# An antibody Fv against a Desulfovibrio SPOR domain

The target, from a Desulfovibrio SPOR domain-containing protein: MINICGTFHVHIGTFACPKEAQKLASTLVQQGFSASNPAPIHRNGHALWTVRVGSYPNIRQARSVSSSLAEQHPDVRIKPAI

The starting Fv: VH: QVQLQESGPGLVKPSETLSLTCTVSGGSSSFSRYSWGWIRQPPGKGLEWIGSIDGYGGARYNPSLKSRVTISVDTSKNQFSLKMNSMTAADTAVYYCARSGFIYSRSGGYRTSKYFDYWGQGTLVTVSS VL: QSALTQPPSVSGAPGQRVAISCTGSSANIGDGNGVHWYQQLPRTAPKLLIYGSSNRASGVPDRFSGSQSGTSASLVITGLQPEDEADYFCQSLDTNNLAFVFGTGTKVTVL

Structure prediction before any mutation:
């Protein structure tokens, strides 16, 4: 069970270059999506940056947003916040 | 024609929380197809973006204000709201609600939230004892 | 820093041309983000004038035009009219903090 009572993010992708991740987040904002600053993660000893949109109060609203993104960003995934 | 109207108290005491509501009426399109923003203007000064919320509840905030601002949406009432904690005299301003511009795209369903095409009349909020 | 810089005032006689600069940085205008312009008549709300750097909003006369180059943008009013006396603000998006940023504002005076 993953955070059923919580909120949801729509994850666009994970990027090695923080400037490219930031530019994508900026582009998403200009397209009307509520993107936040890319979040750092570590994977296989490397720093990476995740680009995400949200958070949304339920999975139905996250799915609506994810559907709007999917054609341009086929790897979008809905994930629980936190 | 879409219309936006701010409502809330015009006077707030220092350290208290400001609460404003913007009611959206008119127009032909659904509330969720747009993003909605709060902008303020201290008397005789320029404009400052406070934050925006999309129709599904995703919010973004000016980093300088983020720690004390919450924006929420109630789509059943065509309303969105601003709460700003810890008000000081520096927060005295006219507060505007506004709609972010929309360029409809049939190919992707995405929307444009780059500029503010309709504004409310504004409401003066004075922070004073 | 974040604000876009505009001259505090410009003036012209009726019929003349005035230009208002909007200077940003590589993080906003210089990153290819569009520039939008608002007209604020005395004691009224701002009204969208130009969007996407050069597109006039509905009902805006063609004597208003906008352009963008490098880290700057410009609003030009030709054939200046008395009703053009107002404050003008530019706006863009700052890529570094994802914030909508407004210019410092320019008062246009018609002599």
């Amino acid at each position: 069970m993953i955070n059923i009572c919580g909120t949801f993010h729509v994850h666009i992708g994970t990027f090695a270059c923080p400037k490219e991740a930031q530019k994508l987040a900026s582009t998403l904002v200009q397209q009307g999506f509520s993107a936040s600053n890319p979040a750092p993660i570590h994977r296989n000893g490397h720093a990476l940056w995740t680009v995400r949109v949200g958070s949304y109060p339920n999975i139905r609203q996250a799915r609506s947003v994810s559907s709007s993104l999917a054609e341009q960003h086929p790897d979008v995934r809905i994930k629980p916040a936190i | 024609q879409v219309q936006l109207q701010e409502s809330g108290p015009g006077l707030v005491k220092p350290s208290e929380t400001l609460s404003l509501t913007c009611t959206v009426s008119g127009g032909s399109s659904s509330f969720s197809r747009y993003s909605w923003g709060w902008i303020r203007q201290p008397p005789g000064k320029g404009l400052e973006w406070i934050g925006s919320i999309d129709g599904y509840g995703g919010a973004r905030y000016n980093p300088s204000l983020k720690s004390r601002v919450t924006i929420s949406v109630d789509t059943s009432k065509n309303q969105f709201s601003l709460k700003m904690n810890s008000m000081t005299a520096a927060d005295t301003a006219v507060y505007y609600c506004a709609r972010s511009g929309f360029i409809y795209s049939r190919s992707g369903g995405y929307r444009t939230s780059k500029y503010f095409d309709y504004w409310g009349q504004g409401t003066l909020v004075t922070v004073s004892s | 820093q974040s604000a876009l810089t505009q001259p505090p005032s410009v003036s012209g006689a009726p019929g003349q041309r005035v230009a208002i600069s909007c200077t940003g940085s590589s993080a906003n205008i210089g990153d290819g983000n569009g520039v939008h312009w608002y007209q604020q008549l005395p004691r009224t709300a701002p009204k969208l004038l130009i969007y996407g750097s050069s597109n006039r909003a509905s009902g805006v006369p063609d004597r208003f035009s906008g352009s963008q180059s490098g880290t700057s943008a410009s609003l030009v009013i030709t054939g200046l009219q008395p009703e053009d006396e107002a404050d003008y603000f530019c706006q863009s998006l700052d890529t570094n903090n994802l914030a909508f940023v407004f210019g410092t504002g320019t008062k246009v005076t018609v002599l």

The site comprises the target's Gln22–Gln31 helix, the following loop around Ser34, and a patch around Tyr56 and Val65. Antibody residues carry HC or LC, for heavy or light chain, and are numbered sequentially along each; unprefixed residues are the target's. All structures and binding outcomes here are computed, not measured.

## The heavy chain at the helix end and loop

The first candidate combines HC p.Arg60Lys and HC p.Tyr110Phe. The arginine rests against Val29 and Ser34, the tyrosine against Gln31 and Phe33. With both changes, the predicted hold loosens greatly. Lysine keeps arginine's partners, whereas phenylalanine loses steady contact. Position 110 may need a polar tip, though either change could be responsible.

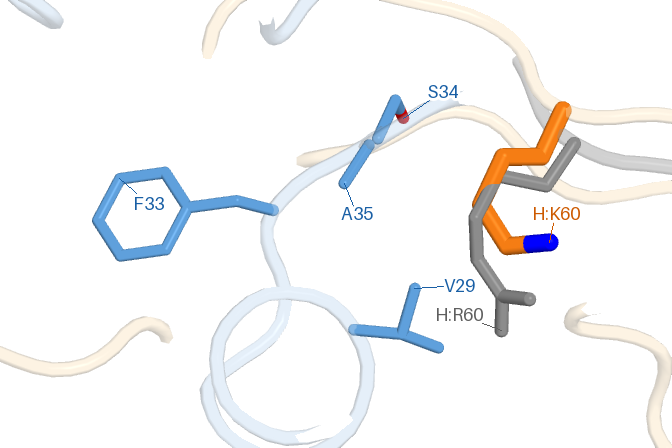
HC p.Arg60Lys near Val29 and Ser34, with the old side chain gray, the new one orange and target residues blue. Only one of the repeated predictions is pictured each time, with dashes for its possible hydrogen bonds; a bond that most other predictions lack is treated as absent in the text.

Next, HC p.Tyr110Arg replaces that same tyrosine, and HC p.Thr112Val a threonine grazing Gln30 and Gln31. If we introduce both, we see tighter predicted binding, and this becomes the parent sequence. Arginine lies against Gln72, while valine only brushes Gln31. Reaching a new polar partner plausibly helps, but the changes are not separated.

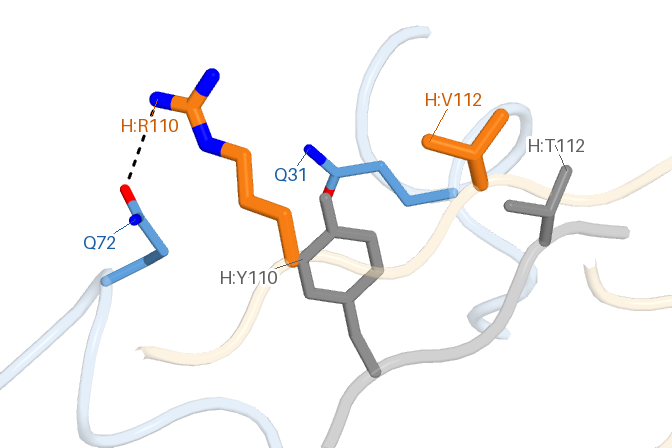
HC p.Tyr110Arg and HC p.Thr112Val with Gln31 and Gln72, the old binder superposed on the new pose.

HC p.Gly58Arg replaces a glycine whose backbone hydrogen-bonds to Ser34, and HC p.Ser113Asn a serine now just skimming Gln30. The probable result is severe impairment. The model cannot place the antibody with confidence; so close a backbone approach may leave no room for arginine.

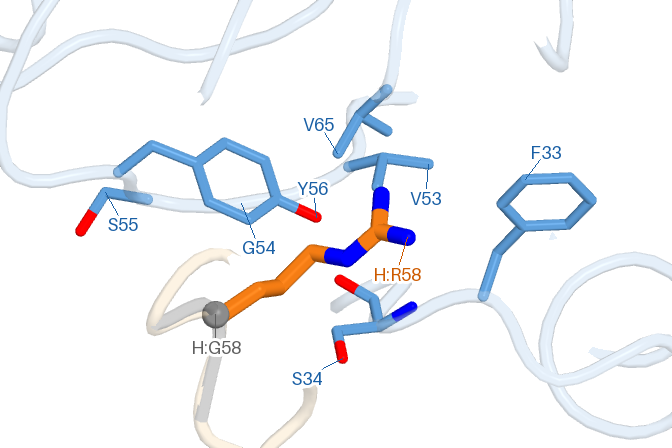
HC p.Gly58Arg near Ser34, Gly54 and Tyr56, superposed on the parent's pose.

## The light-chain footprint and the heavy-chain loops

LC p.Thr95Arg replaces a threonine hydrogen-bonded to Gln22 and Ser26, and LC p.Leu98Val shortens a leucine touching Ala25, Ser26, Ser36 and Asn37. Together they sharply impair predicted binding. Arginine meets Gln22 and Lys23 without those bonds, valine trades Ser26 and Asn37 for Val29, and LC Asp31 loses its backbone bond to Lys23. Added positive charge beside that lysine may be unwelcome.

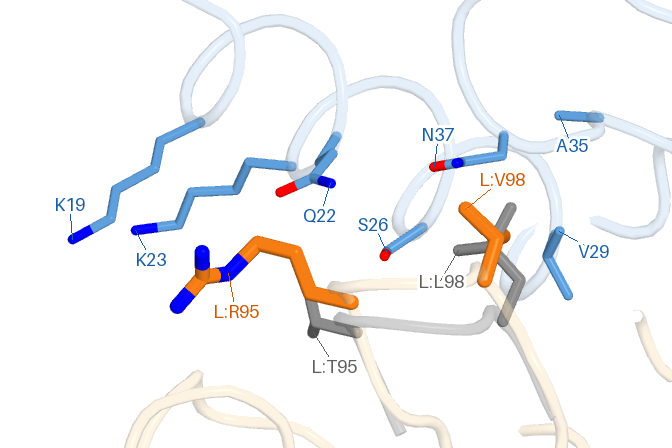
LC p.Thr95Arg and LC p.Leu98Val with Gln22, Lys23, Ser26 and Asn37.

HC p.Asp54Ser removes an aspartate hydrogen-bonded to Ser34 and Tyr56, while HC p.Arg110Lys alters the Gln72 contact. If these go ahead, the parent sequence is predicted to be much the better binder. No reliable pose emerges; serine may be too short to bridge the aspartate's partners.

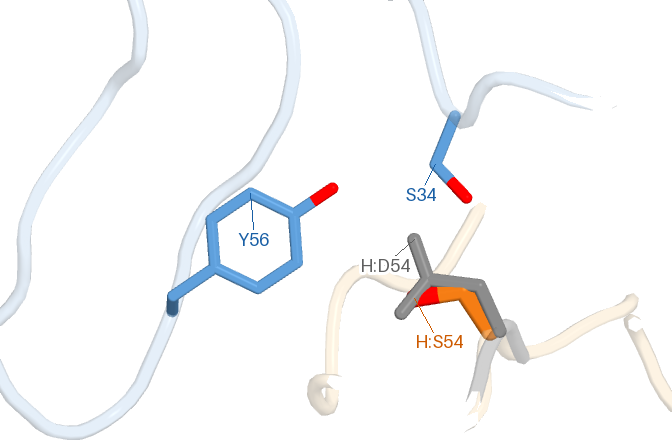
HC p.Asp54Ser beside Ser34 and Tyr56, superposed on the parent's pose.

HC p.Tyr115Phe alters a residue without steady contact, and LC p.Leu93Ile one lying across Ser26, Val29 and Gln30. Predicted binding is about level, so neither is kept. Isoleucine gives up Ser26 and phenylalanine picks up Gln30, perhaps an even trade.

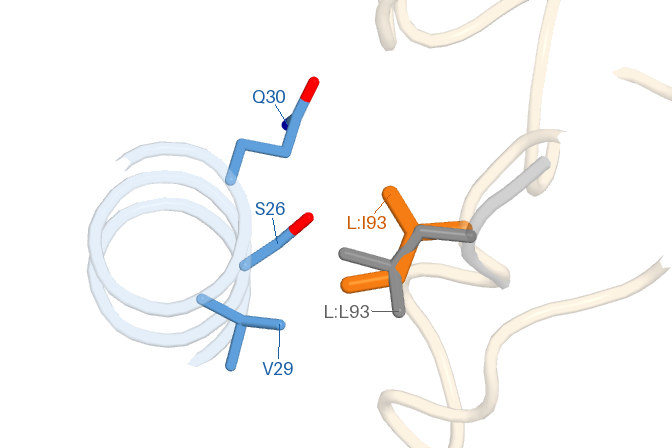
LC p.Leu93Ile against Ser26, Val29 and Gln30.

HC p.Tyr56Ile replaces a ring nestled among the target's Tyr56, Gln61, Ser64 and Val65. The modelled hold loosens markedly. Isoleucine reaches only Tyr56 and Gln61. A branched, wholly nonpolar side chain seems ill suited to this partly polar patch.

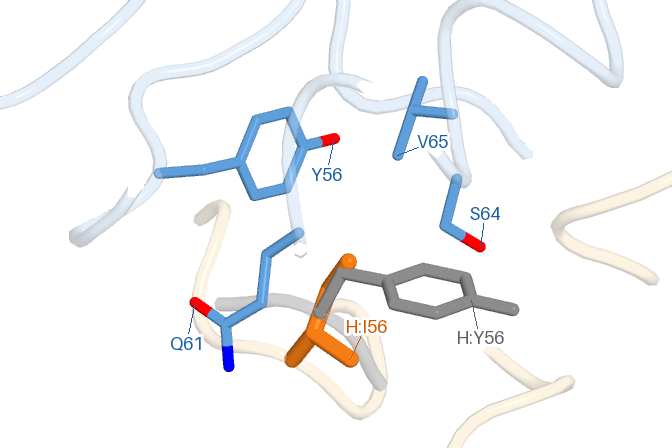
HC p.Tyr56Ile among target Tyr56, Gln61, Ser64 and Val65.

HC p.Gly58Lys and LC p.Leu98Arg replace the glycine bonded to Ser34 and the leucine between Ala25 and Asn37. We see far looser predicted binding, with no trustworthy pose. Both put long, charged side chains into close quarters, and either could be disruptive.

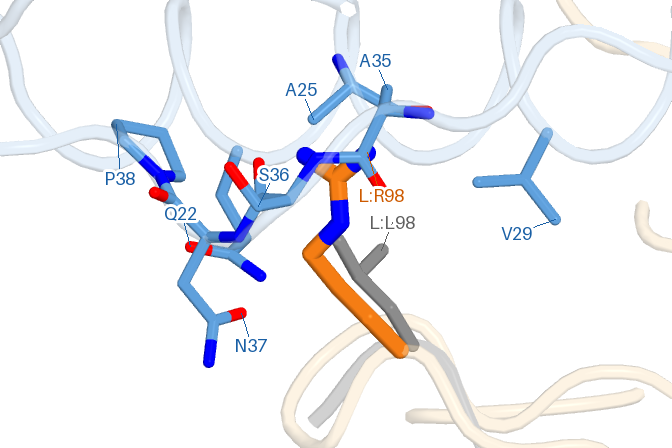
LC p.Leu98Arg near Ala25, Val29 and Asn37, superposed on the parent's pose.

## The helix end and the Tyr56 patch

HC p.Lys114Gln replaces a lysine that initially touched Gln30 but has no steady contact in the parent sequence. This is a probable improvement, and it is carried forward. Glutamine hydrogen-bonds to the Val29 backbone, and its own backbone bonds to Gln30. A neutral amide likely suits the exposed backbone at this helix end. Elsewhere, HC Asp54 gains a bond to the Ser34 backbone, HC Tyr56 swaps Gln61 for a bond to Ser68, and HC Phe102 meets Gln31, while LC Asn33 releases Gln30.

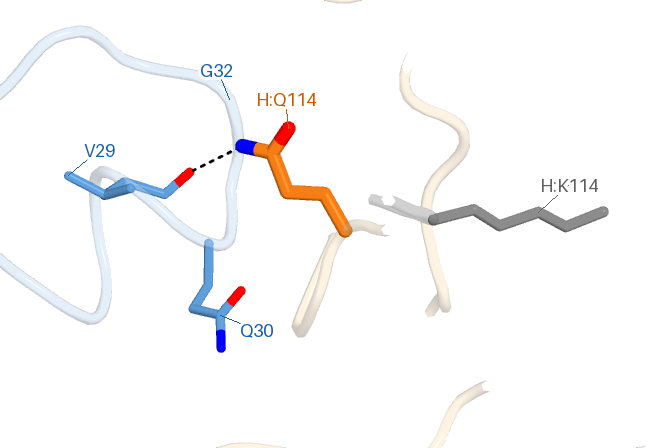
HC p.Lys114Gln with Val29, Gln30 and Gly32.

HC p.Asp54Thr replaces the aspartate bridging Ser34 and Tyr56, and HC p.Arg111Lys an arginine bonded to the Gln31 backbone. Introduced together, they badly impair predicted binding. Both new residues merely graze the target. Threonine and lysine apparently cannot reproduce the bonding geometry of carboxylate and guanidinium.

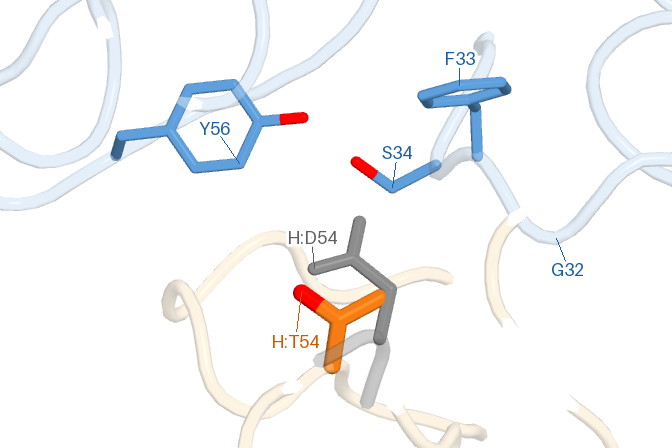
HC p.Asp54Thr near Gly32, Ser34 and Tyr56.

HC p.Tyr56Asn removes the ring now touching target Tyr56, Ser64 and Val65 and bonding to Ser68. The parent sequence is roughly matched in predicted binding, and stays. Asparagine contacts Tyr56, Gln61 and Val65 and hydrogen-bonds to Ser64. Set beside isoleucine, this suggests that a polar group matters more here than a ring.

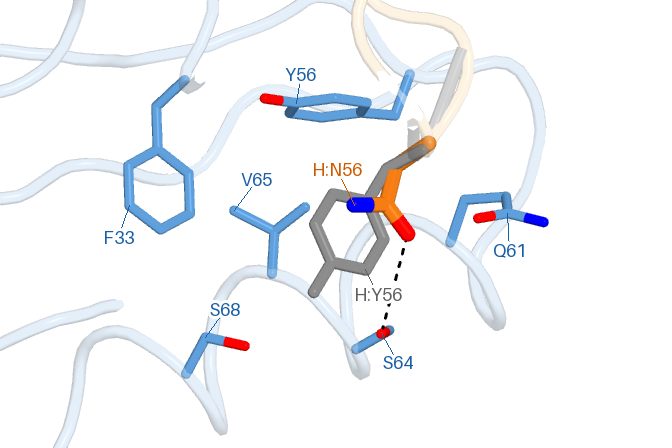
HC p.Tyr56Asn with target Tyr56, Ser64, Val65 and Ser68.

HC p.Gly57Leu enlarges a glycine skimming Ser55, Tyr56 and Pro57, while HC p.Arg110Ser shortens the arginine now hydrogen-bonded to Gln72. The prediction is a large regression, with the pose left uncertain. Leucine may crowd the binder's turn, and serine probably cannot reach Gln72.

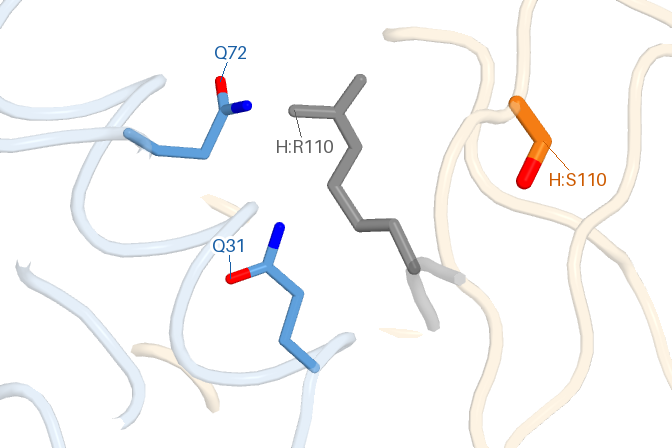
HC p.Arg110Ser with Gln31 and Gln72, superposed on the parent's pose.

## Around the rim and at Ser34

HC p.Tyr104Arg replaces a tyrosine with no steady target contact. The predicted hold loosens. Arginine finds no partner either, and the bonds from HC Asp54 to the Ser34 backbone, HC Tyr56 to Ser68 and HC Gln114 to Gln30 disappear. The effect looks indirect, perhaps through loop shape.

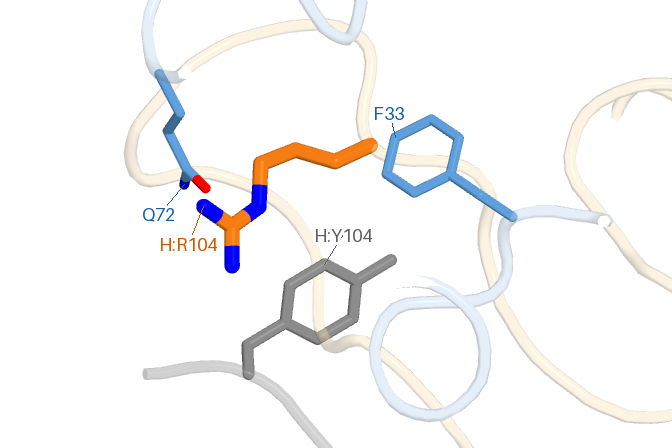
HC p.Tyr104Arg with Phe33 and Gln72, the old binder superposed on the new pose.

HC p.Phe102Glu replaces a ring against Gln31 and Gly32, and LC p.Asp31Pro an aspartate holding Lys23 by a salt bridge and a backbone bond. With these we see much looser predicted binding. Neither new residue keeps steady contact, and the pose shifts. Losing either the packing or the charge pair could explain it.

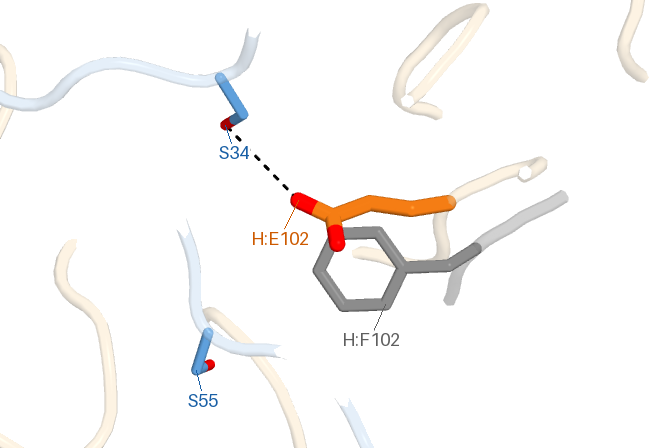
HC p.Phe102Glu with Ser34 and Ser55, the old binder superposed on the new pose.

HC p.Gly55Leu alters a glycine without steady contact, and HC p.Arg110Lys again replaces Gln72's partner. The prediction is essentially a wash, and neither is retained. Leucine touches Gly32; lysine still lies against Gln72, without the hydrogen bond. Lysine thus seems tolerable, pointing toward HC p.Asp54Ser as the problem in their earlier pairing.

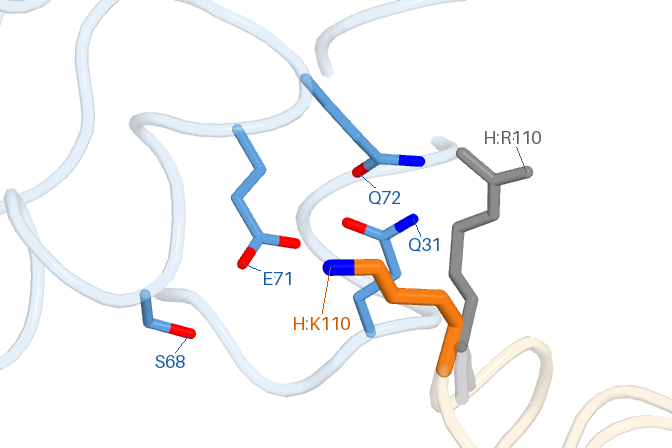
HC p.Arg110Lys with Gln31, Ser68 and Gln72.

LC p.Gly34Asp adds charge where glycine only brushes Gln30. It has no clear effect on predicted binding and is set aside. Aspartate makes no steady contact, so its charge probably goes unused. HC Tyr56 loses its Ser68 bond at little apparent cost.

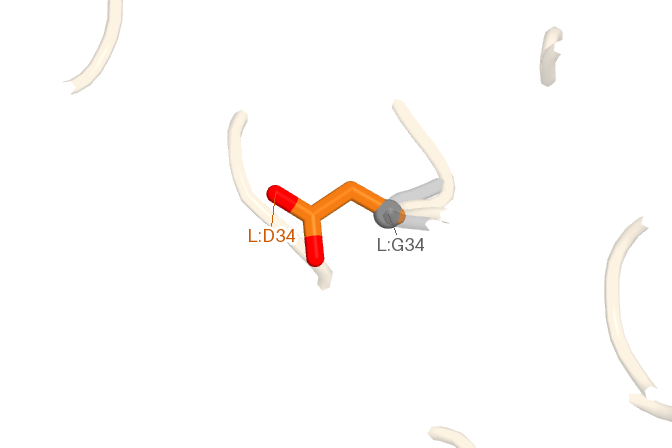
LC p.Gly34Asp, with no target residue near enough to be drawn.

HC p.Asp54Tyr changes only the aspartate bonded to Ser34 and Tyr56. The parent sequence remains by far the better predicted binder. Tyrosine touches Gly32 but makes none of those bonds, and HC Gly58 also loses Ser34. Together with the serine and threonine candidates, this suggests that the compact carboxylate organizes the region.

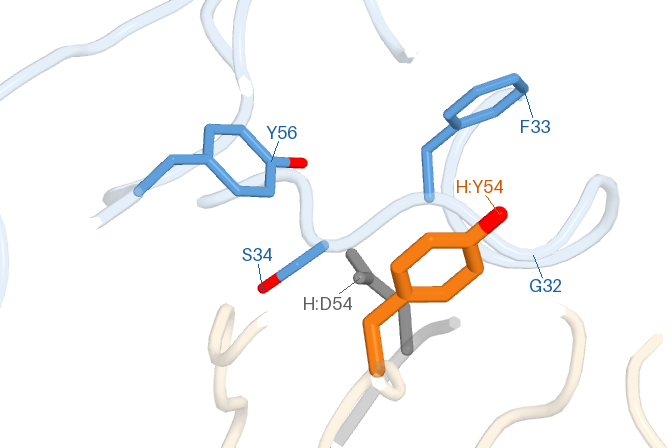
HC p.Asp54Tyr near Gly32, Ser34 and Tyr56.

HC p.Arg111Glu reverses the charge of the residue bonded to the Gln31 backbone. The prediction is a regression. Glutamate has no steady contact, although HC Val112 now meets Gln30. Presumably the backbone carbonyl needs a hydrogen-bond donor, which a carboxylate cannot supply.

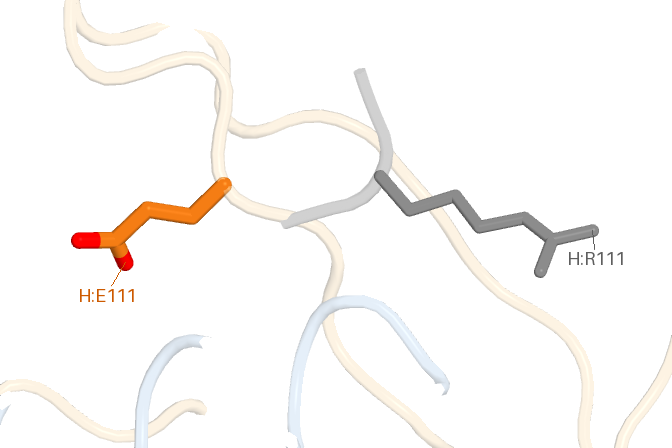
HC p.Arg111Glu, the old binder superposed on the new pose, with no target residue near enough to be drawn.

## What the target wants

The best design carries HC p.Tyr110Arg, HC p.Thr112Val and HC p.Lys114Gln. It is predicted to bind far better than the start, with a confidently modelled interface.

Its sequence: VH: QVQLQESGPGLVKPSETLSLTCTVSGGSSSFSRYSWGWIRQPPGKGLEWIGSIDGYGGARYNPSLKSRVTISVDTSKNQFSLKMNSMTAADTAVYYCARSGFIYSRSGGRRVSQYFDYWGQGTLVTVSS VL: QSALTQPPSVSGAPGQRVAISCTGSSANIGDGNGVHWYQQLPRTAPKLLIYGSSNRASGVPDRFSGSQSGTSASLVITGLQPEDEADYFCQSLDTNNLAFVFGTGTKVTVL

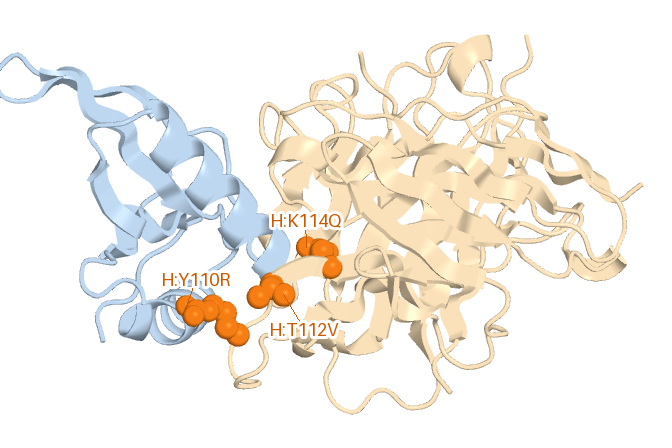
The final complex, target pale blue and binder pale orange, with side chains differing from the start as orange spheres.

The predictions favor well-placed hydrogen bonds: HC Asp54 bridging Ser34 and Tyr56, and HC Gln114 and HC Arg111 engaging the backbone at the helix end. HC position 56 accepts tyrosine or asparagine, both able to bond to a target serine. HC position 110 seems to want a long, basic side chain reaching Gln72.

With less certainty, because their changes come paired, the predictions favor glycines at HC 57 and 58, HC Arg60 over Val29, HC Phe102 against Gln31, and LC Asp31 opposite Lys23. Along the helix they favor a small hydrogen-bonding residue at LC 95 and leucine-sized hydrophobes at LC 93 and 98.

They argue against replacing HC Asp54, against isoleucine at HC 56 or an acid at HC 111, and probably against long cations in the tight spots at HC 58 and LC 98. Even HC Tyr104, with no steady contact of its own, appears worth keeping.